Designing a helical minibinder against a Neorhizobium protein

The target, a putative transcriptional regulator from Neorhizobium, poses a mixed chemical problem. Hydrophobic side chains on its helices lie near strand backbone and loops bearing polar and charged groups. A binder has to cover the greasy surface while compensating any polar groups it takes away from water.

Target sequence: MATLRINIATASDIIADFEASRNPGKPTYSFATWQDLHAALTPNRVAILAAMKNRGGMTMREVSRLVKRDFRPVHADLAGLLKIGLLDRHEAGVIFPYTDVHIDISDISKAA

Starting binder, 90 residues: MKKKIKKIYKKLIKLAKKLIKDIKEQDPDDFPAVQARYKSLLQFLYQLLDEAEEKLKKLDDDTESAKIAHKKAKKKLEKAEKAIKKKKKK

Structure prediction before any mutation:
């Protein structure tokens, strides 16, 4: 399991990185703009990723208990994270398959 | 003018939905870095789709702004389509 780097990159870079088909080593997940990142990574969703990192798969109810929040809003957050691929489905439920997550905003002006 | 722009946005939305379906049907390599790049493109396509649907709803206010946004989104979607097709052949 590796550290996920979340950054901001231009739409052209996101498309080019997908096309390259390379094995670049370190996983990088890119948002096209700061606004996209900010909308997707709410404080509650970041707290979920932070709680789930370096853990095996778990049920959505286990995530709810882990973050000590009501199930319905946690389920909505998990569905949103699954939709954009920051969480994966797993036989035990959902998983964040990384040991850590680094959010790198050093490129914020490049995407604007 | 408004009806013409609505038709253009409906075509853009249809293309975005097709590309989302195409990428979700691919079976990418197990490497985490390749997976993260697939997921980044998928997330980007969802953002373009959401923006296009929002613009369609609000076309009453600013036809010229909608035309500019459509041209930019279409170019991005066409580049993504080429990349997705290239990856599928591998």

Every structure and outcome discussed here comes from computational prediction rather than measurement. At the start, the binder meets the target through its second helix. Each round makes one change in the binder and compares the result with the current lead, the best design so far. A change is carried forward only where stated.

Round 1 tests R37K, at an arginine that forms a salt bridge with target D17. The variant ranks far worse. It cannot be placed reliably on the target, which suggests that positive charge alone does not replace arginine's reach and hydrogen-bonding ability.

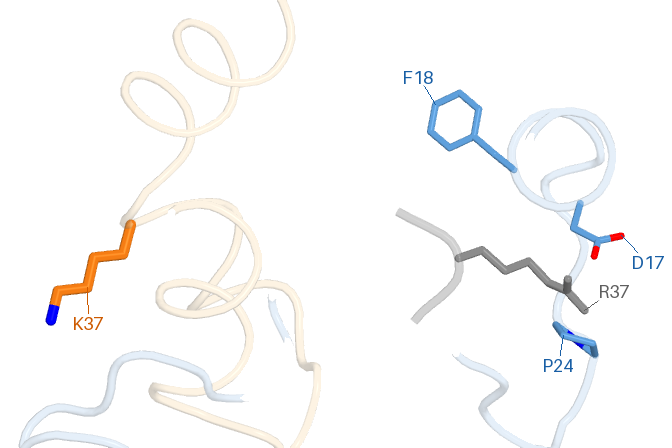
R37K is overlaid on the earlier pose near target D17, F18 and P24, with the old side chain gray, the new one orange and target residues blue. Here and below, any dashes link polar atoms that lie close in one sampled model; the discussion ignores those that don't recur across predictions.

Round 2 makes S40V, replacing a serine hydrogen-bonded to the backbone of target S30. The calculation strongly disfavors it. No dependable binding mode emerges, perhaps because valine is branched and has no hydroxyl to offer the backbone.

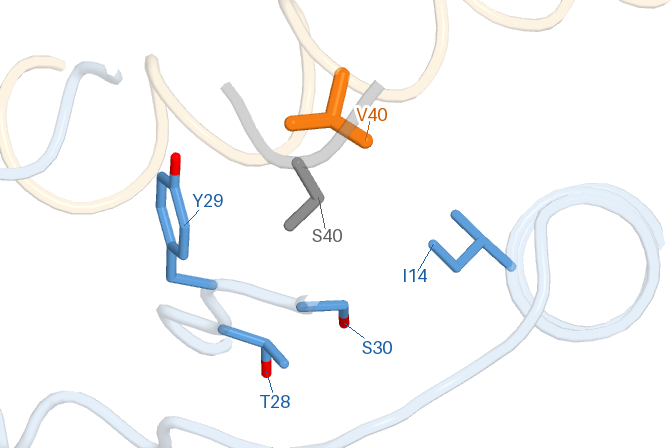
S40V is shown with target I14, T28, Y29 and S30.

In round 3, Q43N shortens a glutamine that lies against target Y29, F31 and I84 and hydrogen-bonds to the S30 backbone. Predicted affinity decreases sharply. The binder's placement becomes uncertain, and asparagine may be too short to reach these partners.

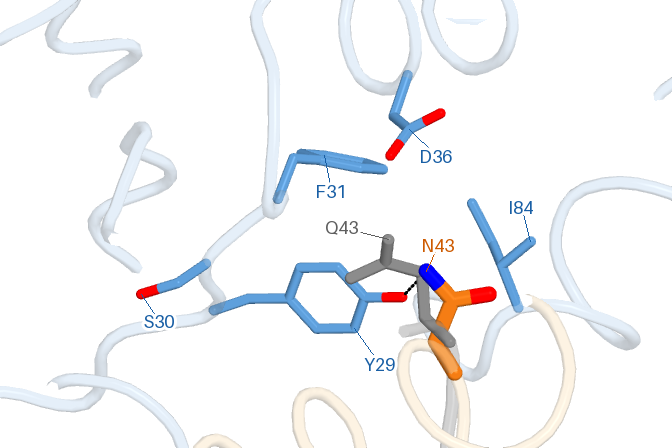
Q43N is shown with target Y29, S30, F31 and I84.

Round 4 tries A33V, at an alanine resting on target P24. The change is predicted to diminish binding greatly. The extra methyl groups may crowd the target loop, though the modelled complex is too uncertain to confirm this.

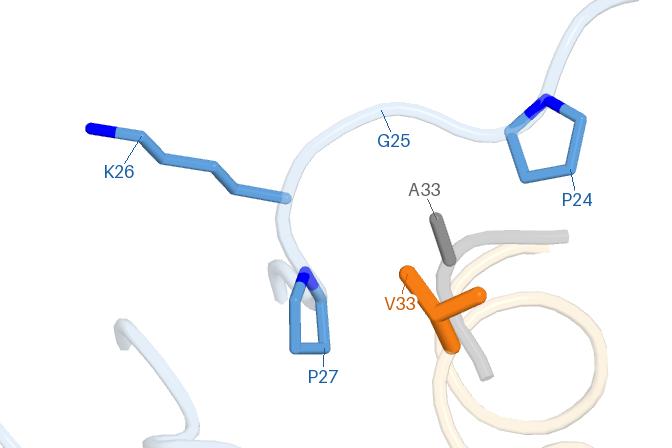
A33V is shown beside target P24 through P27.

Round 5 returns, with S40R, to the serine bonded to the target S30 backbone. It ranks far worse and has no well-defined placement. Valine and arginine differ chemically but both exceed serine in size, so space here is probably limited.

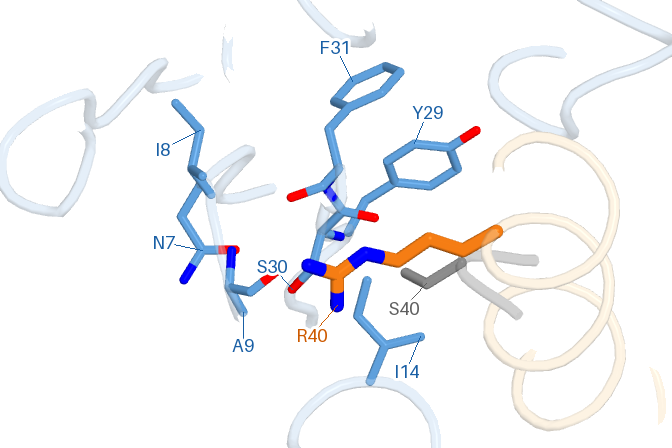
S40R is overlaid on the earlier pose near target I14, Y29, S30 and F31.

Round 6 makes I84V in the binder's third helix, at a residue with no lasting target contact. The calculation strongly disfavors it and finds no reliable arrangement of the complex. Interface contacts do not explain this, but the binder's own packing may suffer.

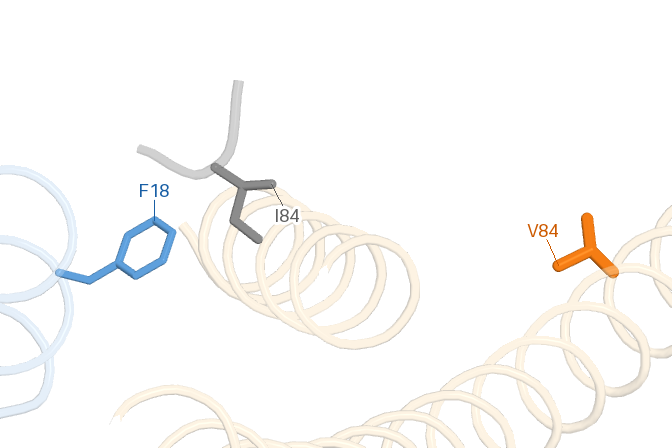
Binder I84V is overlaid on the earlier pose, with target F18 drawn.

In round 7, F44L replaces a ring that touches target A11 and A32. Predicted affinity increases, and this becomes the current lead. Leucine meets target A11, I14 and I15, while binder L41 loses its contact with I14. A branched aliphatic group seems to fit this hydrophobic helix face better than a flat ring.

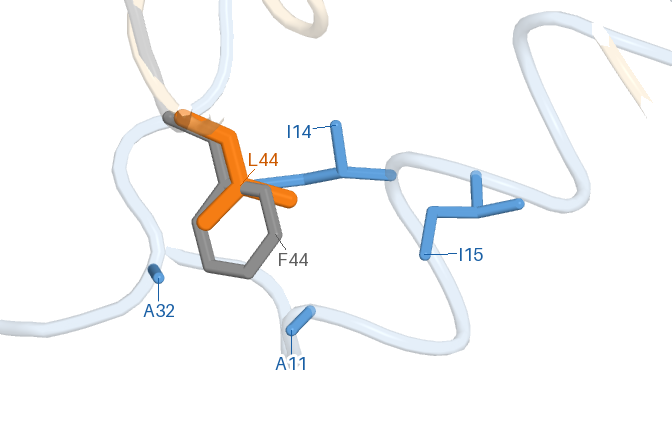
F44L is shown with target A11, I14, I15 and A32.

Round 8 tests Q47Y, where glutamine lies against target D36. The variant ranks better, and the change is kept. Tyrosine has no persistent target partner, but the binder shifts and its R37 gains contact with target P24. The benefit may come from this repositioning.

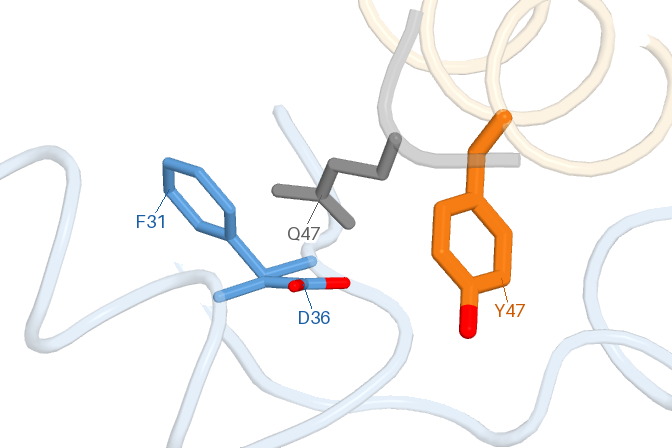
Q47Y is shown with target F31 and D36.

Round 9 repeats Q43N, with the glutamine now touching target I84 and hydrogen-bonding to the K83 backbone. Predicted affinity is essentially unchanged, so glutamine stays. Asparagine retains the I84 contact and bonds to target Y29 instead. Whether a shorter side chain is tolerated apparently depends on how the binder sits.

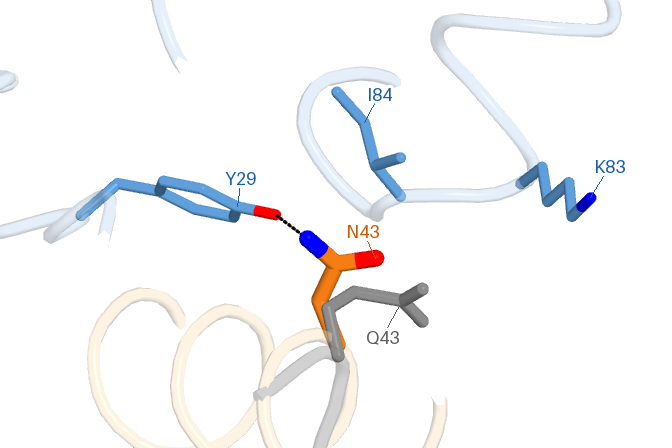
Q43N is shown with target Y29, K83 and I84.

Round 10 makes L42I, at a second-helix position that does not consistently touch the target. It ranks far worse. Isoleucine gains no partner either, so contacts give no explanation. Branching close to the backbone could disturb the helix or its packing.

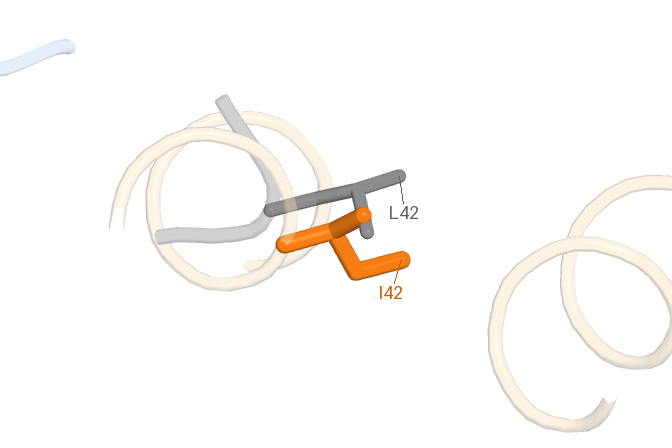
L42I is shown with no target residue near enough to draw.

In round 11, Y47S removes a tyrosine that lacks a regular target contact. The change is predicted to diminish binding greatly. Serine hydrogen-bonds to target D36, but the binder shifts. Its second helix gains contacts with target P27 and D17, while in its first helix K11 loses a salt bridge to target E19 and L15 leaves target I15 and F18. Both glutamine and serine touch D36 and rank below tyrosine, suggesting that overall placement matters more than this contact.

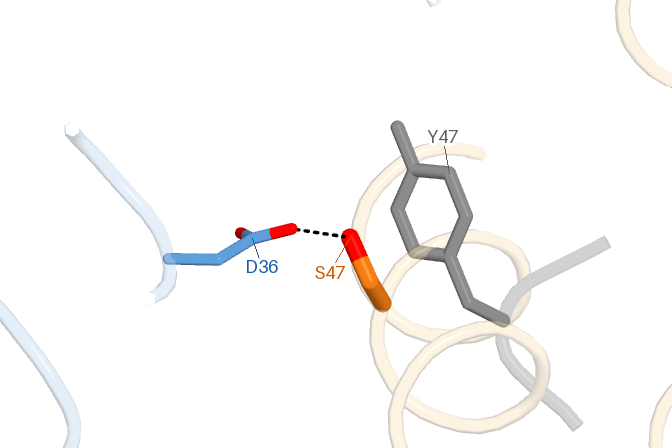
Y47S is shown with target D36.

Round 12 tries A36L, enlarging an alanine that just grazes target L4, T28, Y29 and Y98. The calculation strongly disfavors it. Leucine contacts target L4 and Y98, but binder K88 no longer rests against target D88. The added bulk may keep the helix from settling against the strands.

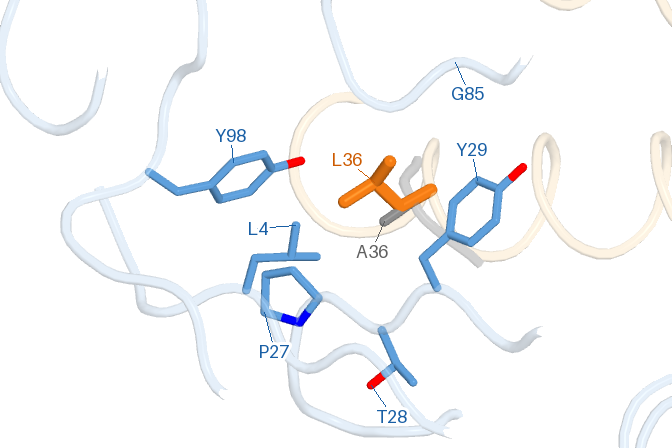
A36L is shown with target L4, T28, Y29 and Y98.

Round 13 makes R37Q. The arginine now touches target F18 and P24 and hydrogen-bonds to N23 and the backbones of D17 and R22, while its own backbone bonds to that of target T28. The change is predicted to boost binding and joins the current lead. Glutamine keeps the R22, P24 and T28 interactions, and binder A36 settles against target P27, T28 and Y29. A shorter polar group may allow a closer approach. Together with the lysine result on the starting design, this suggests that hydrogen-bond geometry matters more than charge.

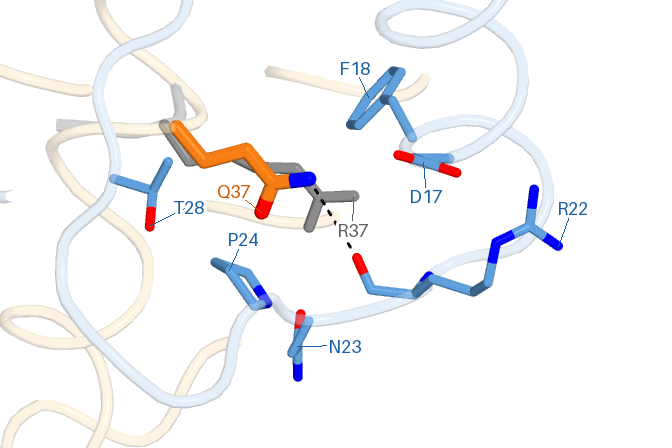
R37Q is shown with target D17, F18, R22, N23, P24 and T28.

In round 14, A69Y enlarges a third-helix alanine with no stable target contact. It ranks worse. Tyrosine finds no partner, yet the binder moves, gaining contacts through I23, F31 and P32 while losing those of K11 with target E19 and of L15 with target I15 and F18. As in round 11, displacing the first helix appears costly.

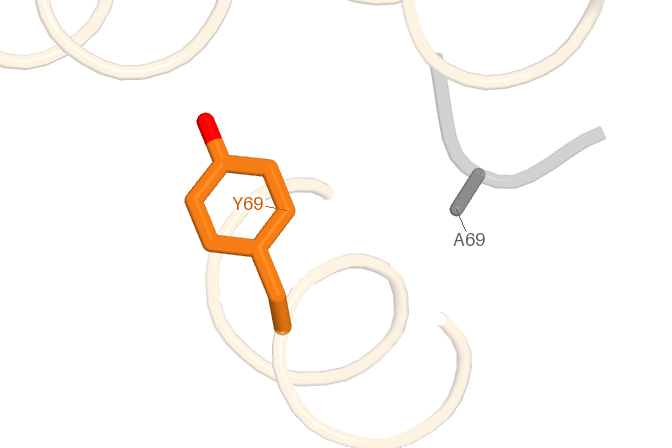
A69Y is shown with the old binder laid onto the new pose and no target residue nearby.

Round 15 tests D22T, at a first-helix aspartate that brushes target F18. Predicted affinity decreases steeply. Threonine makes fuller contact with F18, but binder K18 loses its contact with target E19 and its hydrogen bond to S21. The aspartate, one helical turn away, may help orient that lysine.

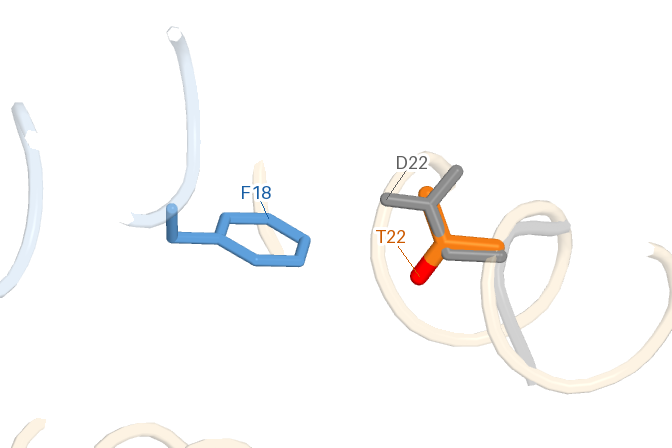
D22T is shown with target F18.

Round 16 makes K87R, at a third-helix lysine without a consistent target partner. The variant ranks about the same and is not kept. Arginine also makes no lasting contact, and preserving the charge probably disturbs little.

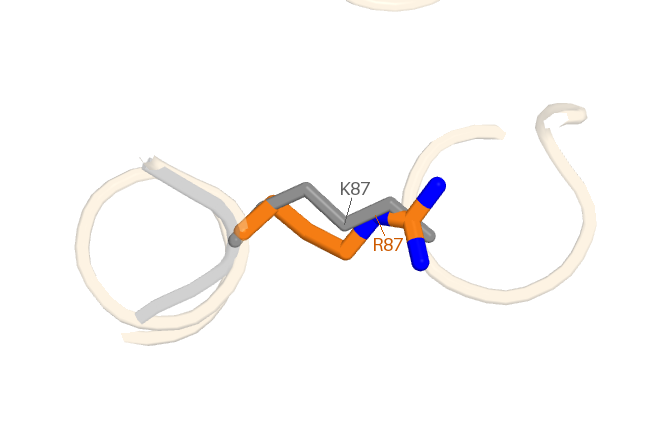
K87R is shown with no target residue in drawing range.

In round 17, K39F replaces a lysine that lies against target Y29 and G85, hydrogen-bonds to the G85 backbone and forms a salt bridge with D88. The calculation strongly disfavors it. The binder shifts, placing phenylalanine on target A11 and I14, while binder A36 leaves target P27 and T28 and binder Y38 leaves target F18. Lysine's polar interactions probably hold the helix in register.

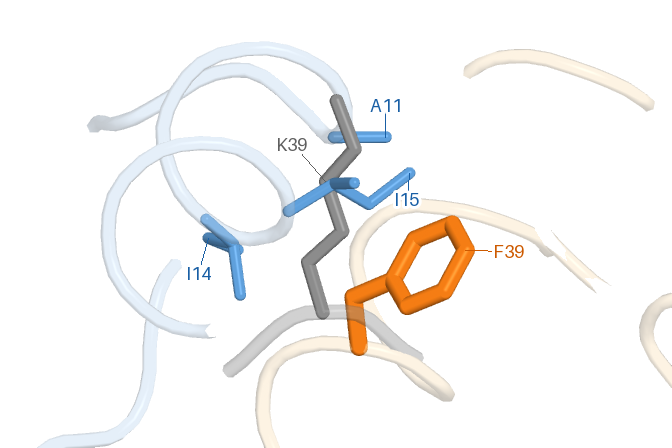
K39F is shown near target A11, I14 and I15, with the old binder laid onto the new pose.

Round 18 tries Q35L, where glutamine only skims target D88. Predicted affinity stays about level, and the current lead stands. Leucine makes no sustained contact, so the original one likely contributes little.

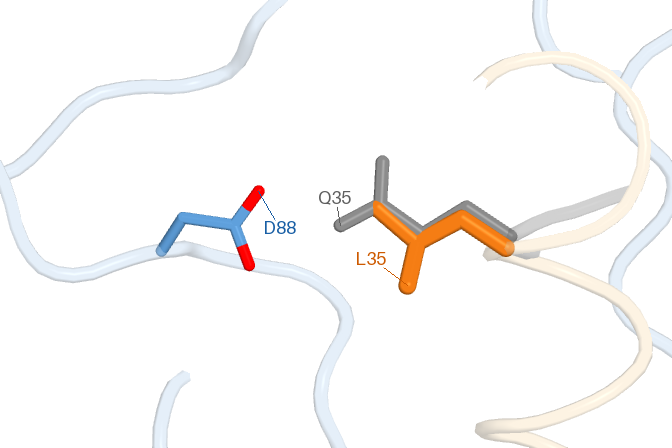
Q35L is shown with target D88.

The best design overall carries F44L, Q47Y and R37Q. It ranks far better than the start, and its interface is predicted with confidence.

Final sequence: MKKKIKKIYKKLIKLAKKLIKDIKEQDPDDFPAVQAQYKSLLQLLYYLLDEAEEKLKKLDDDTESAKIAHKKAKKKLEKAEKAIKKKKKK

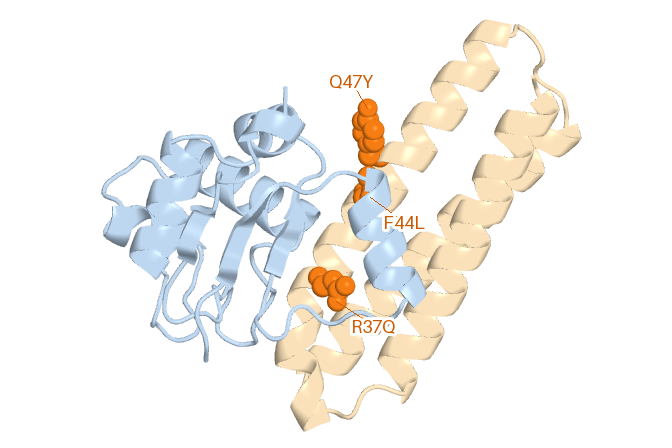
The final complex has the target in pale blue and the binder in pale orange, with side chains that differ from the start as orange spheres.

The predictions favor a binder whose second helix carries most of the interface. Small A36 and hydroxyl-bearing S40 sit against target P27 through S30, polar Q37 bonds to the target backbone, and positive K39 reaches target G85 and D88. Aliphatic L44 covers target A11, I14 and I15, while position 43, beside target I84, accepts either amide in the later pose. Binder L15, L19, Y38 and L41 supply hydrophobic surface around target F18. Lysines add polar links, with K11 and K18 engaging target E19 and S21, and K88 pairing with target D88.

The predictions also favor tyrosine at binder position 47 and retaining binder D22, L42, A69 and I84, although these have little or no direct target contact. They argue against added bulk at binder positions 33, 36 and 40, against phenylalanine in place of K39, and against gaining a local contact at the expense of the first helix's hold on the target.